# Exploring a minibinder's interface with an AraC/XylS-type protein

The target was an HTH araC/xylS-type domain-containing protein from Mesorhizobium, possibly a single domain of it.

Target sequence: MRDFIHAHFDEVLQLAALAALAGCSKATLIDGFKAHFGLPPTRYLIQVRIDEARRLLRRGQHVAEVAVAVGFADQSHLTRHFKAVLGVTPARYLSV

Starting minibinder, 64 residues: MSRVERIMLRAIERSRTAAELRENGEKAVAEVRRRYGGPAGEALAEMVDFVLSMAAERIRRREQ

The predicted pose of the binder on its target:
């Protein structure tokens, strides 16, 4: 069975741990990550999760099921990040 | 330490050279990809690959 990532980026990957593994400072890690991915490490994974959540919601999957499927702990966490990224709740997003 | 961080650490600890870390890094990326599905899992695998590539380059420079 595949594991789902059920937590925020910083609960799965700690910035300090990533920098230590890479053998560089946090600032160097952040700069390199931004250059490669276009976003800071903490935002990149959340953005990908929200983009996938948007697609699943349009397919008619329930918000609570979508939250788990894209790696949030629950619907409340998805809704908070979804609104922070897209400016509207999942329910509002679907009403357009 | 998260599971993903442990996977990366093992790859680094098993490697004495940049070439070994590139090989073990590929295995680590594949393990992350198998363990975590969907676009978020692919993104995580890409992040792991990037971090391990930075570590390998640091080792390569010391081999000079």
């Amino acid at each position: 069975m595949r594991d789902f990532i059920h937590a925020h980026f910083d609960e799965v990957l700690q910035l300090a741990a990533l920098a230590a593994l890479a053998g560089c400072s946090k600032a160097t890690l952040i700069d390199g990550f931004k250059a490669h991915f276009g976003l800071p490490p903490t935002r990149y994974l959340i953005q990908v999760r929200i983009d996938e959540a948007r697609r699943l919601l349009r397919r008619g999957q329930h918000v609570a099921e979508v939250a788990v499927a894209v790696g949030f702990a629950d619907q409340s966490h998805l809704t908070r990040h979804f609104k922070a990224v897209l400016g509207v709740t999942p329910a509002r997003y679907l009403s357009v | 330490m998260s599971r993903v961080e442990r996977i990366m650490l093992r790859a680094i600890e098993r490697s004495r050279t940049a070439a070994e870390l590139r090989e073990n890094g590929e295995k680590a990326v594949a393990e992350v990809r198998r363990r975590y599905g969907g676009p978020a899992g692919e993104a995580l695998a890409e992040m792991v690959d990037f971090v391990l590539s930075m570590a390998a380059e640091r080792i390569r420079r010391r081999e000079q």

The site was mostly helical. The binder's first helix lay against target Leu13, Ala17 and Leu21. Its third helix ran from target Glu52 and Val48, across an aromatic patch of Tyr44, Phe37, His36 and Phe33, to Ala22 and Gly23.

All structures and outcomes here came from computation, and none was measured in the laboratory. Each round mutated the current lead, the best design so far, and was judged against it.

## Round 1: S2F, E5W, A40M

Together, S2F, E5W and A40M were predicted to weaken binding. In the binder's first helix, Glu5 had touched target Leu13 and Ala17 and hydrogen-bonded to the Gln14 backbone; tryptophan kept only Ala17. Binder Phe2 merely grazed the target, while Met40 reached target Val48 and Glu52. The lost hydrogen bond may have mattered, but the whole binder also shifted.

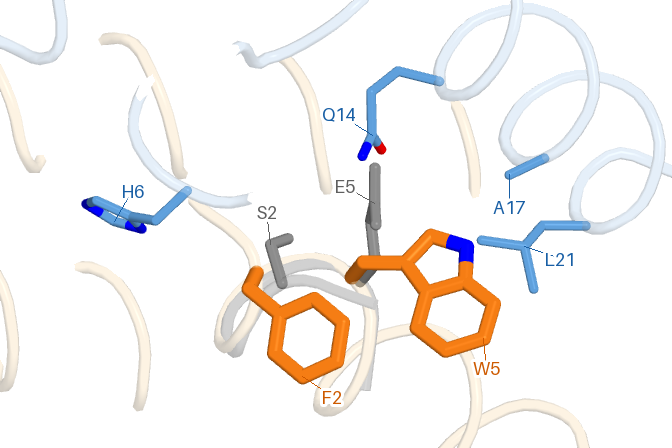
E5W and S2F near target His6, Gln14 and Ala17, with the old binder overlaid on the new pose (old side chains gray, new orange, target residues blue). Only one of the repeated predictions is pictured each time, with dashes for its possible hydrogen bonds; the text counts only contacts that most of the models share.

## Round 2: E5R, A40D, F50R

E5R, A40D and F50R brought a large predicted loss. The binder could not be placed reliably, so its new contacts were unknown. Its third-helix Phe50 had rested against target Gly32, Phe33, His36 and Phe37. A charged arginine plausibly suited that patch poorly, although the other mutations also altered charge.

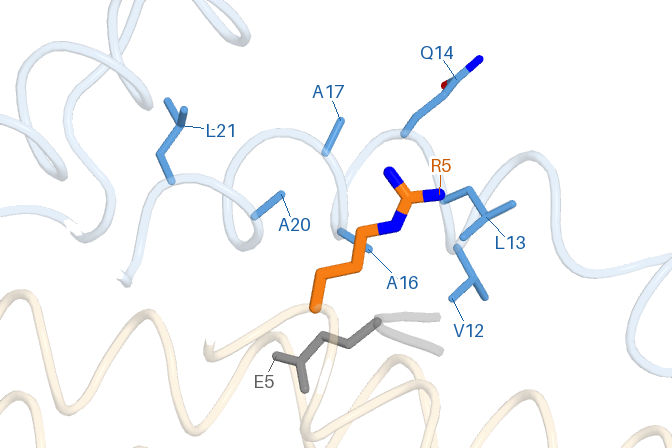
E5R with target Leu13, Gln14, Ala17 and Leu21.

## Round 3: Y36L

Y36L left predicted binding about the same. In the binder's second helix, Tyr36 had made no lasting contact, whereas leucine met target Phe9. The binder shifted, gaining some contacts and losing others in what may have been an even trade. The starting design remained the current lead.

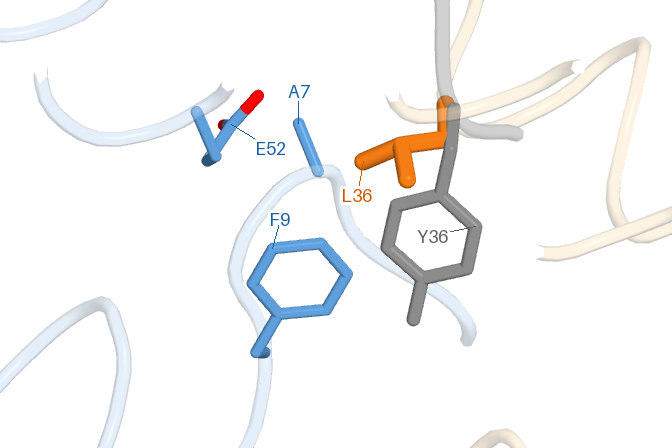
Y36L near target Ala7, Phe9 and Glu52, with the old binder overlaid on the new pose.

## Round 4: V4I, I12K, A43R

With V4I, I12K and A43R, the modelled interface improved greatly. In the binder's third helix, Arg43 kept alanine's contacts with target Tyr44 and Val48, adding a salt bridge to Asp51, a hydrogen bond to Gln47 and a backbone hydrogen bond with Tyr44. In the first helix, Lys12 still touched target Leu21 and now hydrogen-bonded to the backbone of Ala20 and Leu21. Binder Ile4, like valine, touched target Leu13.

Arginine and lysine can lay their carbon chains on nonpolar surfaces while their charged tips reach polar partners. That probably helped, though no mutation was tested alone. This design became the current lead.

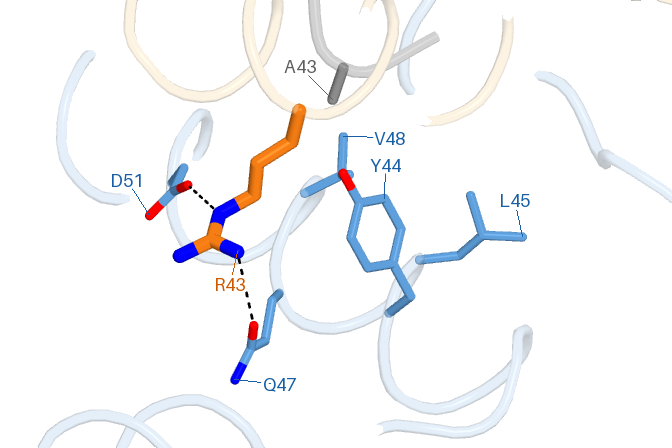
A43R among target Tyr44, Gln47, Val48 and Asp51.

## Round 5: V29A

V29A made no appreciable difference to predicted binding and was not kept. Neither side chain at this second-helix position engaged the target steadily, which probably explained the tolerance.

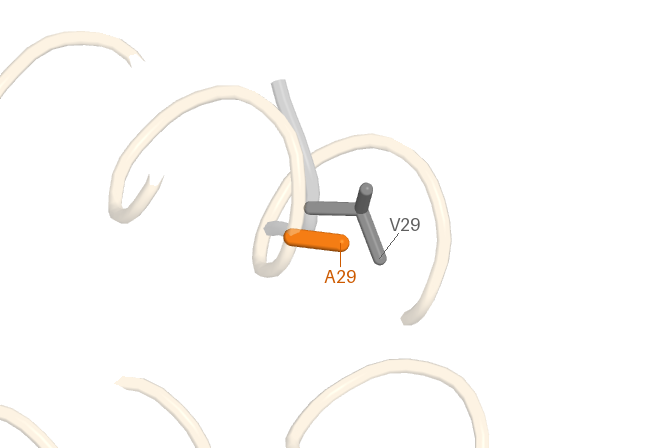
V29A, with no target residue near enough to draw.

## Round 6: R3Q, Y36F, R43F

R3Q, Y36F and R43F were predicted to diminish binding sharply. Binder Phe43 lay against target Ile5, Tyr44 and Val48 but could not reproduce arginine's bonds to Gln47 and Asp51. Binder position 3 lost its backbone hydrogen bond with target Glu11, and position 36 left target Phe9, which it had touched since round 4. The pose shifted, perhaps for want of those polar anchors.

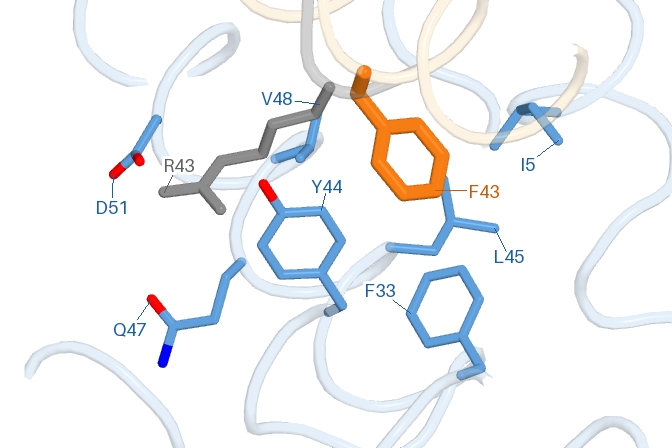
R43F among target Ile5, Tyr44, Val48 and Asp51.

## Round 7: R3Y, K12L, R43G

The design carrying R3Y, K12L and R43G was predicted to bind worse. Binder Tyr3 preserved the backbone bond with target Glu11 and added contact with His8. However, binder Leu12 lacked lysine's amine for bonding to the target backbone, and Gly43 retained only the backbone bond with target Tyr44. The new packing apparently could not offset these losses.

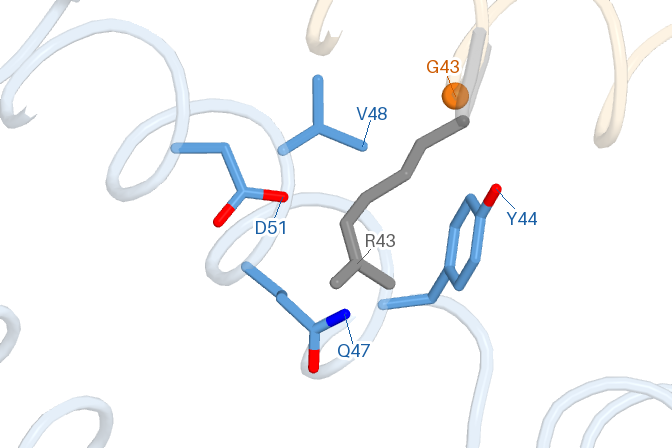
R43G facing target Tyr44, Gln47, Val48 and Asp51.

## Round 8: E46Q

Predicted binding held steady with E46Q, which was not adopted. Both glutamate and glutamine at this third-helix position leaned on target Phe37, suggesting that the negative charge was dispensable.

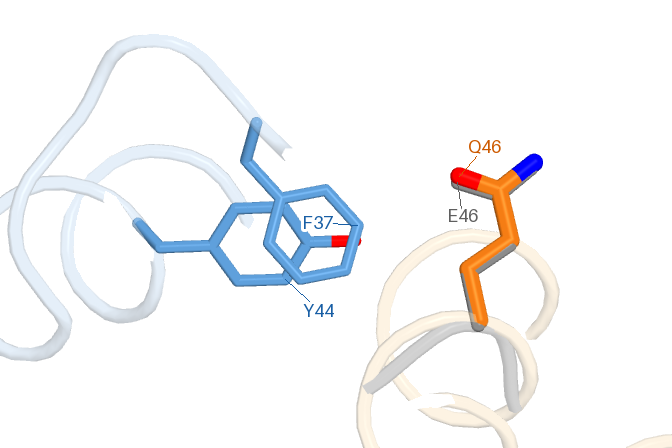
E46Q beside target Phe37 and Tyr44.

## Round 9: S2V, R43N, F50Y

After S2V, R43N and F50Y, the modelled interface deteriorated badly. Binder Tyr50 kept the aromatic patch and even hydrogen-bonded to the target's Gly32 backbone. But the binder's short, neutral Asn43 reached only target Tyr44, and Val2 lost serine's contact with target Glu11. Losing arginine was a likely cause, leaving tyrosine's own effect unresolved.

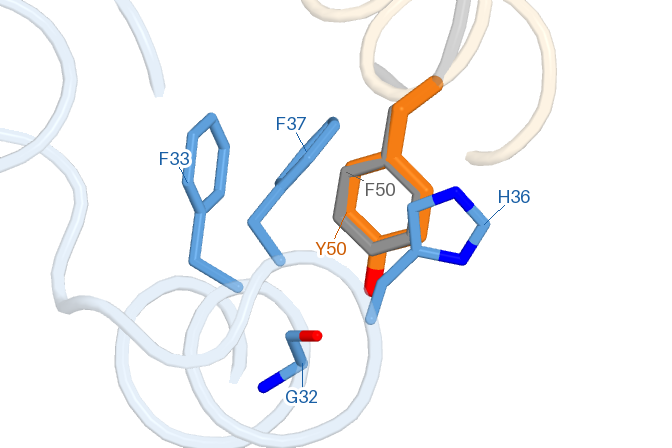
F50Y against target Gly32, Phe33, His36 and Phe37.

## Round 10: P39K

P39K produced neither a clear predicted gain nor a loss, and was set aside. Near the start of the binder's third helix, lysine touched target Asp51 as proline had, without forming a salt bridge. Neighbouring opposite charges do not necessarily pair.

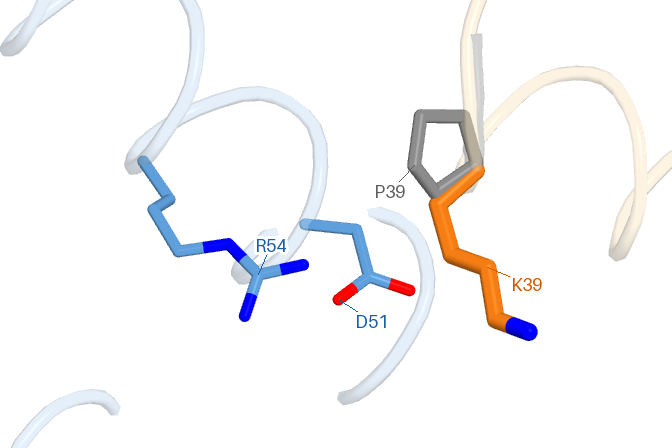
P39K near target Asp51 and Arg54.

## Round 11: K12R, P39S, L44F

A predicted loss followed K12R, P39S and L44F. Binder Arg12 reproduced lysine's contacts, and Phe44 added target Leu13 and Leu45 to leucine's Phe9 and Val48. Meanwhile, binder Ser39 only brushed target Asp51, and binder Ala40 lost contact with it. These mixed changes did not clearly explain the result.

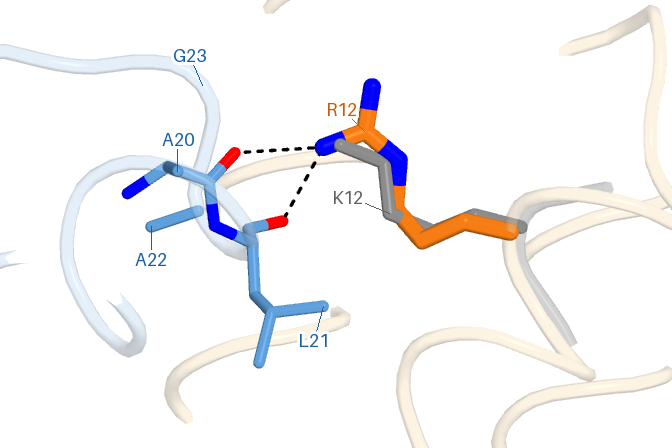
K12R beside target Ala20, Leu21, Ala22 and Gly23.

## Round 12: A40Y, R43H, E46W

A40Y, R43H and E46W were predicted to weaken binding greatly. Binder His43 stayed on target Tyr44 and Val48 but lacked the Asp51 salt bridge. Binder Tyr40 traded target Phe9, Asp51 and Glu52 for Val48, while Trp46 remained on target Phe37. The damage therefore seemed to centre on binder positions 40 and 43.

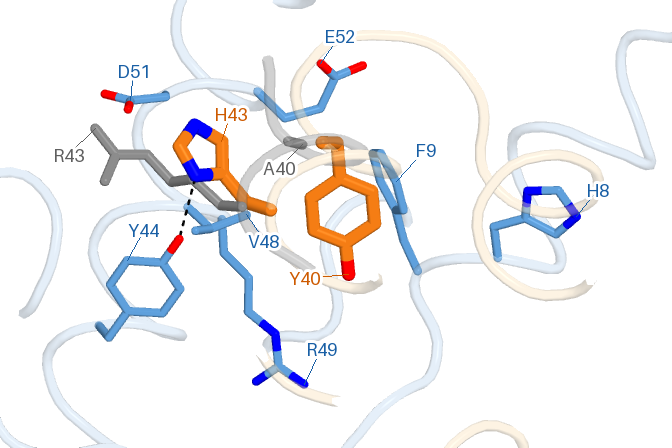
A40Y and R43H near target Phe9, Tyr44, Val48 and Asp51.

## Round 13: R58N

R58N was predicted to bind about equally well and was not carried forward. Late in the binder's third helix, asparagine gave up arginine's packing against target Gly23 but hydrogen-bonded to the backbone of Ala22 as well as Gly23, perhaps compensating.

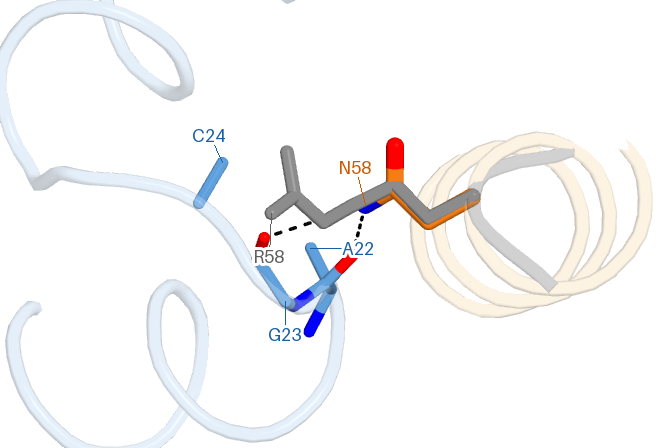
R58N beside target Ala22, Gly23 and Cys24.

## Round 14: I4L, G25A, E46L

I4L, G25A and E46L had little net effect on predicted binding, so the current lead stood. Binder Leu4 lost contact with target Leu13, and second-helix position 25 stayed off the interface. Binder Leu46 still met target Phe37, again suggesting that this contact needed no charge.

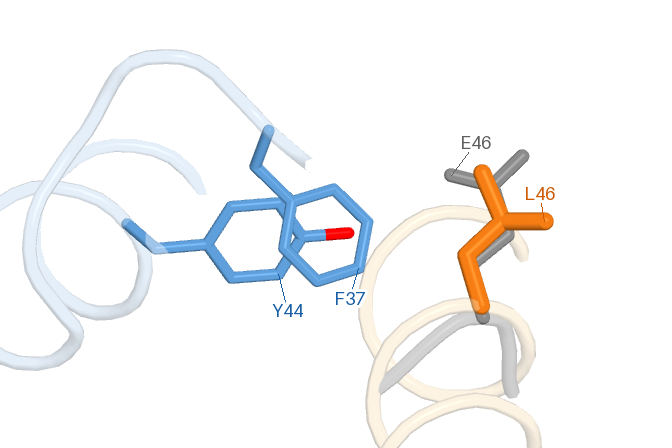
E46L next to target Phe37 and Tyr44.

## Round 15: A40F, E46I, F50S

The combination of A40F, E46I and F50S was predicted to bind far worse. Binder Ile46 and Ser50 both touched target Phe37, but the small, polar serine gave up Gly32, Phe33 and His36. Binder Phe40 exchanged target Phe9 and Asp51 for His8 and Val48. Uncovering the aromatic patch was probably costly, though the ring at position 40 may have contributed.

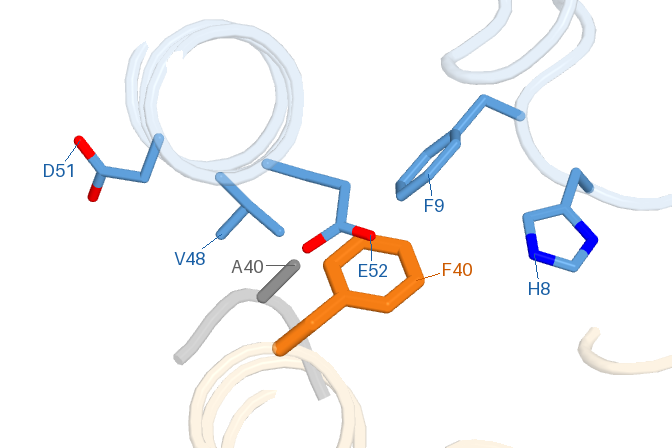
A40F among target His8, Phe9, Val48 and Glu52.

## Round 16: A40L

A40L was predicted to boost binding. Leucine kept alanine's contacts with target Phe9 and Glu52 while losing Asp51. Nearby, binder Ile4 moved from target Leu13 to Phe9, and target Ala7 gained contact with binder Tyr36 and a backbone-to-backbone hydrogen bond with binder Arg35.

Leucine's branched, nonpolar shape may have settled the binder against this target loop. Methionine, aspartate and aromatic replacements had appeared only alongside other mutations, preventing a clean comparison. This design became the current lead.

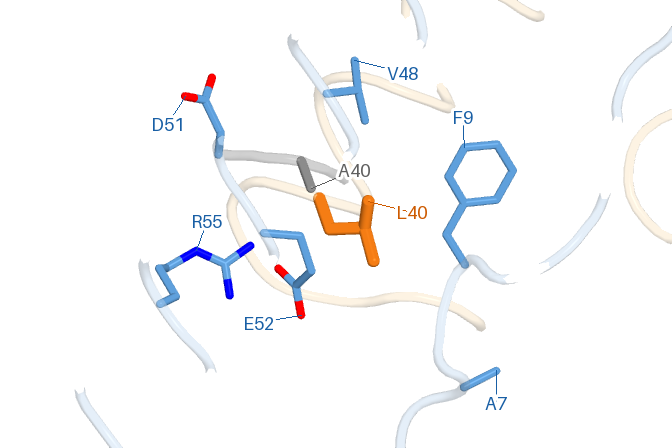
A40L among target Ala7, Phe9, Asp51 and Glu52.

## Round 17: Y36T

Y36T caused a large predicted loss. Binder Tyr36 had spread across target Ala7, His8 and Phe9 and hydrogen-bonded to Glu11. Threonine, presumably too short, made no lasting contact, and the backbone bonds from binder Arg3 and Arg35 to that loop disappeared too. Leucine had been tolerated in round 3, but tyrosine was not yet engaged then.

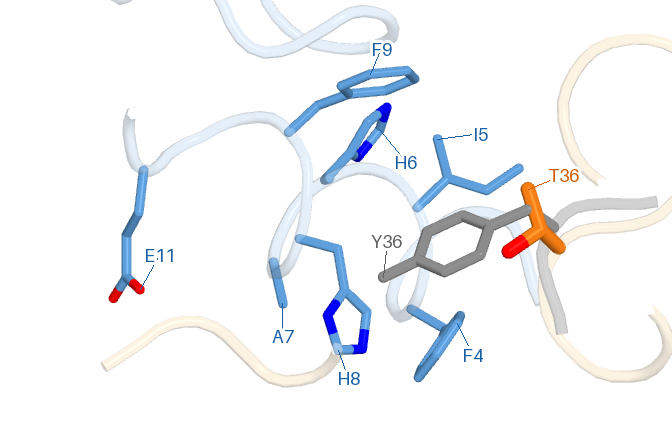
Y36T beside target Ala7, His8, Phe9 and Glu11.

## The final design

The best design came from round 16. It carried V4I, I12K, A40L and A43R and was predicted to bind far better than the start, with a confidently modelled interface.

Final sequence: MSRIERIMLRAKERSRTAAELRENGEKAVAEVRRRYGGPLGERLAEMVDFVLSMAAERIRRREQ

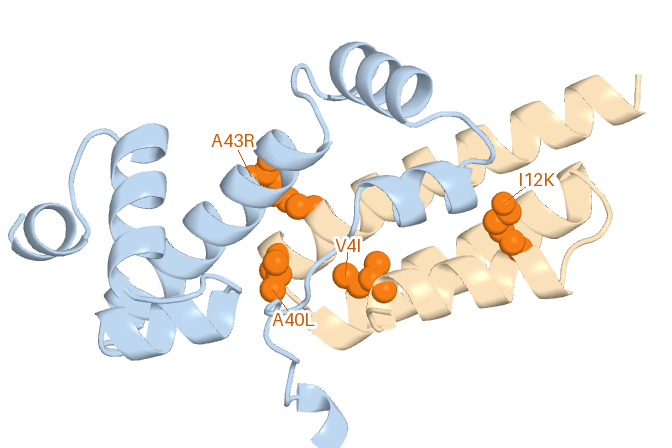
The final complex, with the target pale blue, the binder pale orange and side chains changed from the start as orange spheres.

## What this target wants from a binder

The predictions favored a nonpolar centre with polar anchors around it. Binder Phe50 covered the target's aromatic patch, while binder Met8, Leu9, Met47, Val51 and Met54, never mutated, supplied further nonpolar contact. The favored anchors, introduced together, were Arg43, paired with target Asp51, and Lys12, bonded to the backbone of target Ala20 and Leu21. Single mutations gave the clearest support to binder Leu40 and Tyr36, an aliphatic side chain and a hydrogen-bonding ring beside target Phe9.

Binder positions 29, 39, 46 and 58 tolerated the single substitutions tried. The predictions disfavored shortening the engaged Tyr36 to threonine, as well as every combination that replaced binder Glu5, Lys12, Arg43 or Phe50, although those combinations did not isolate any one residue's contribution.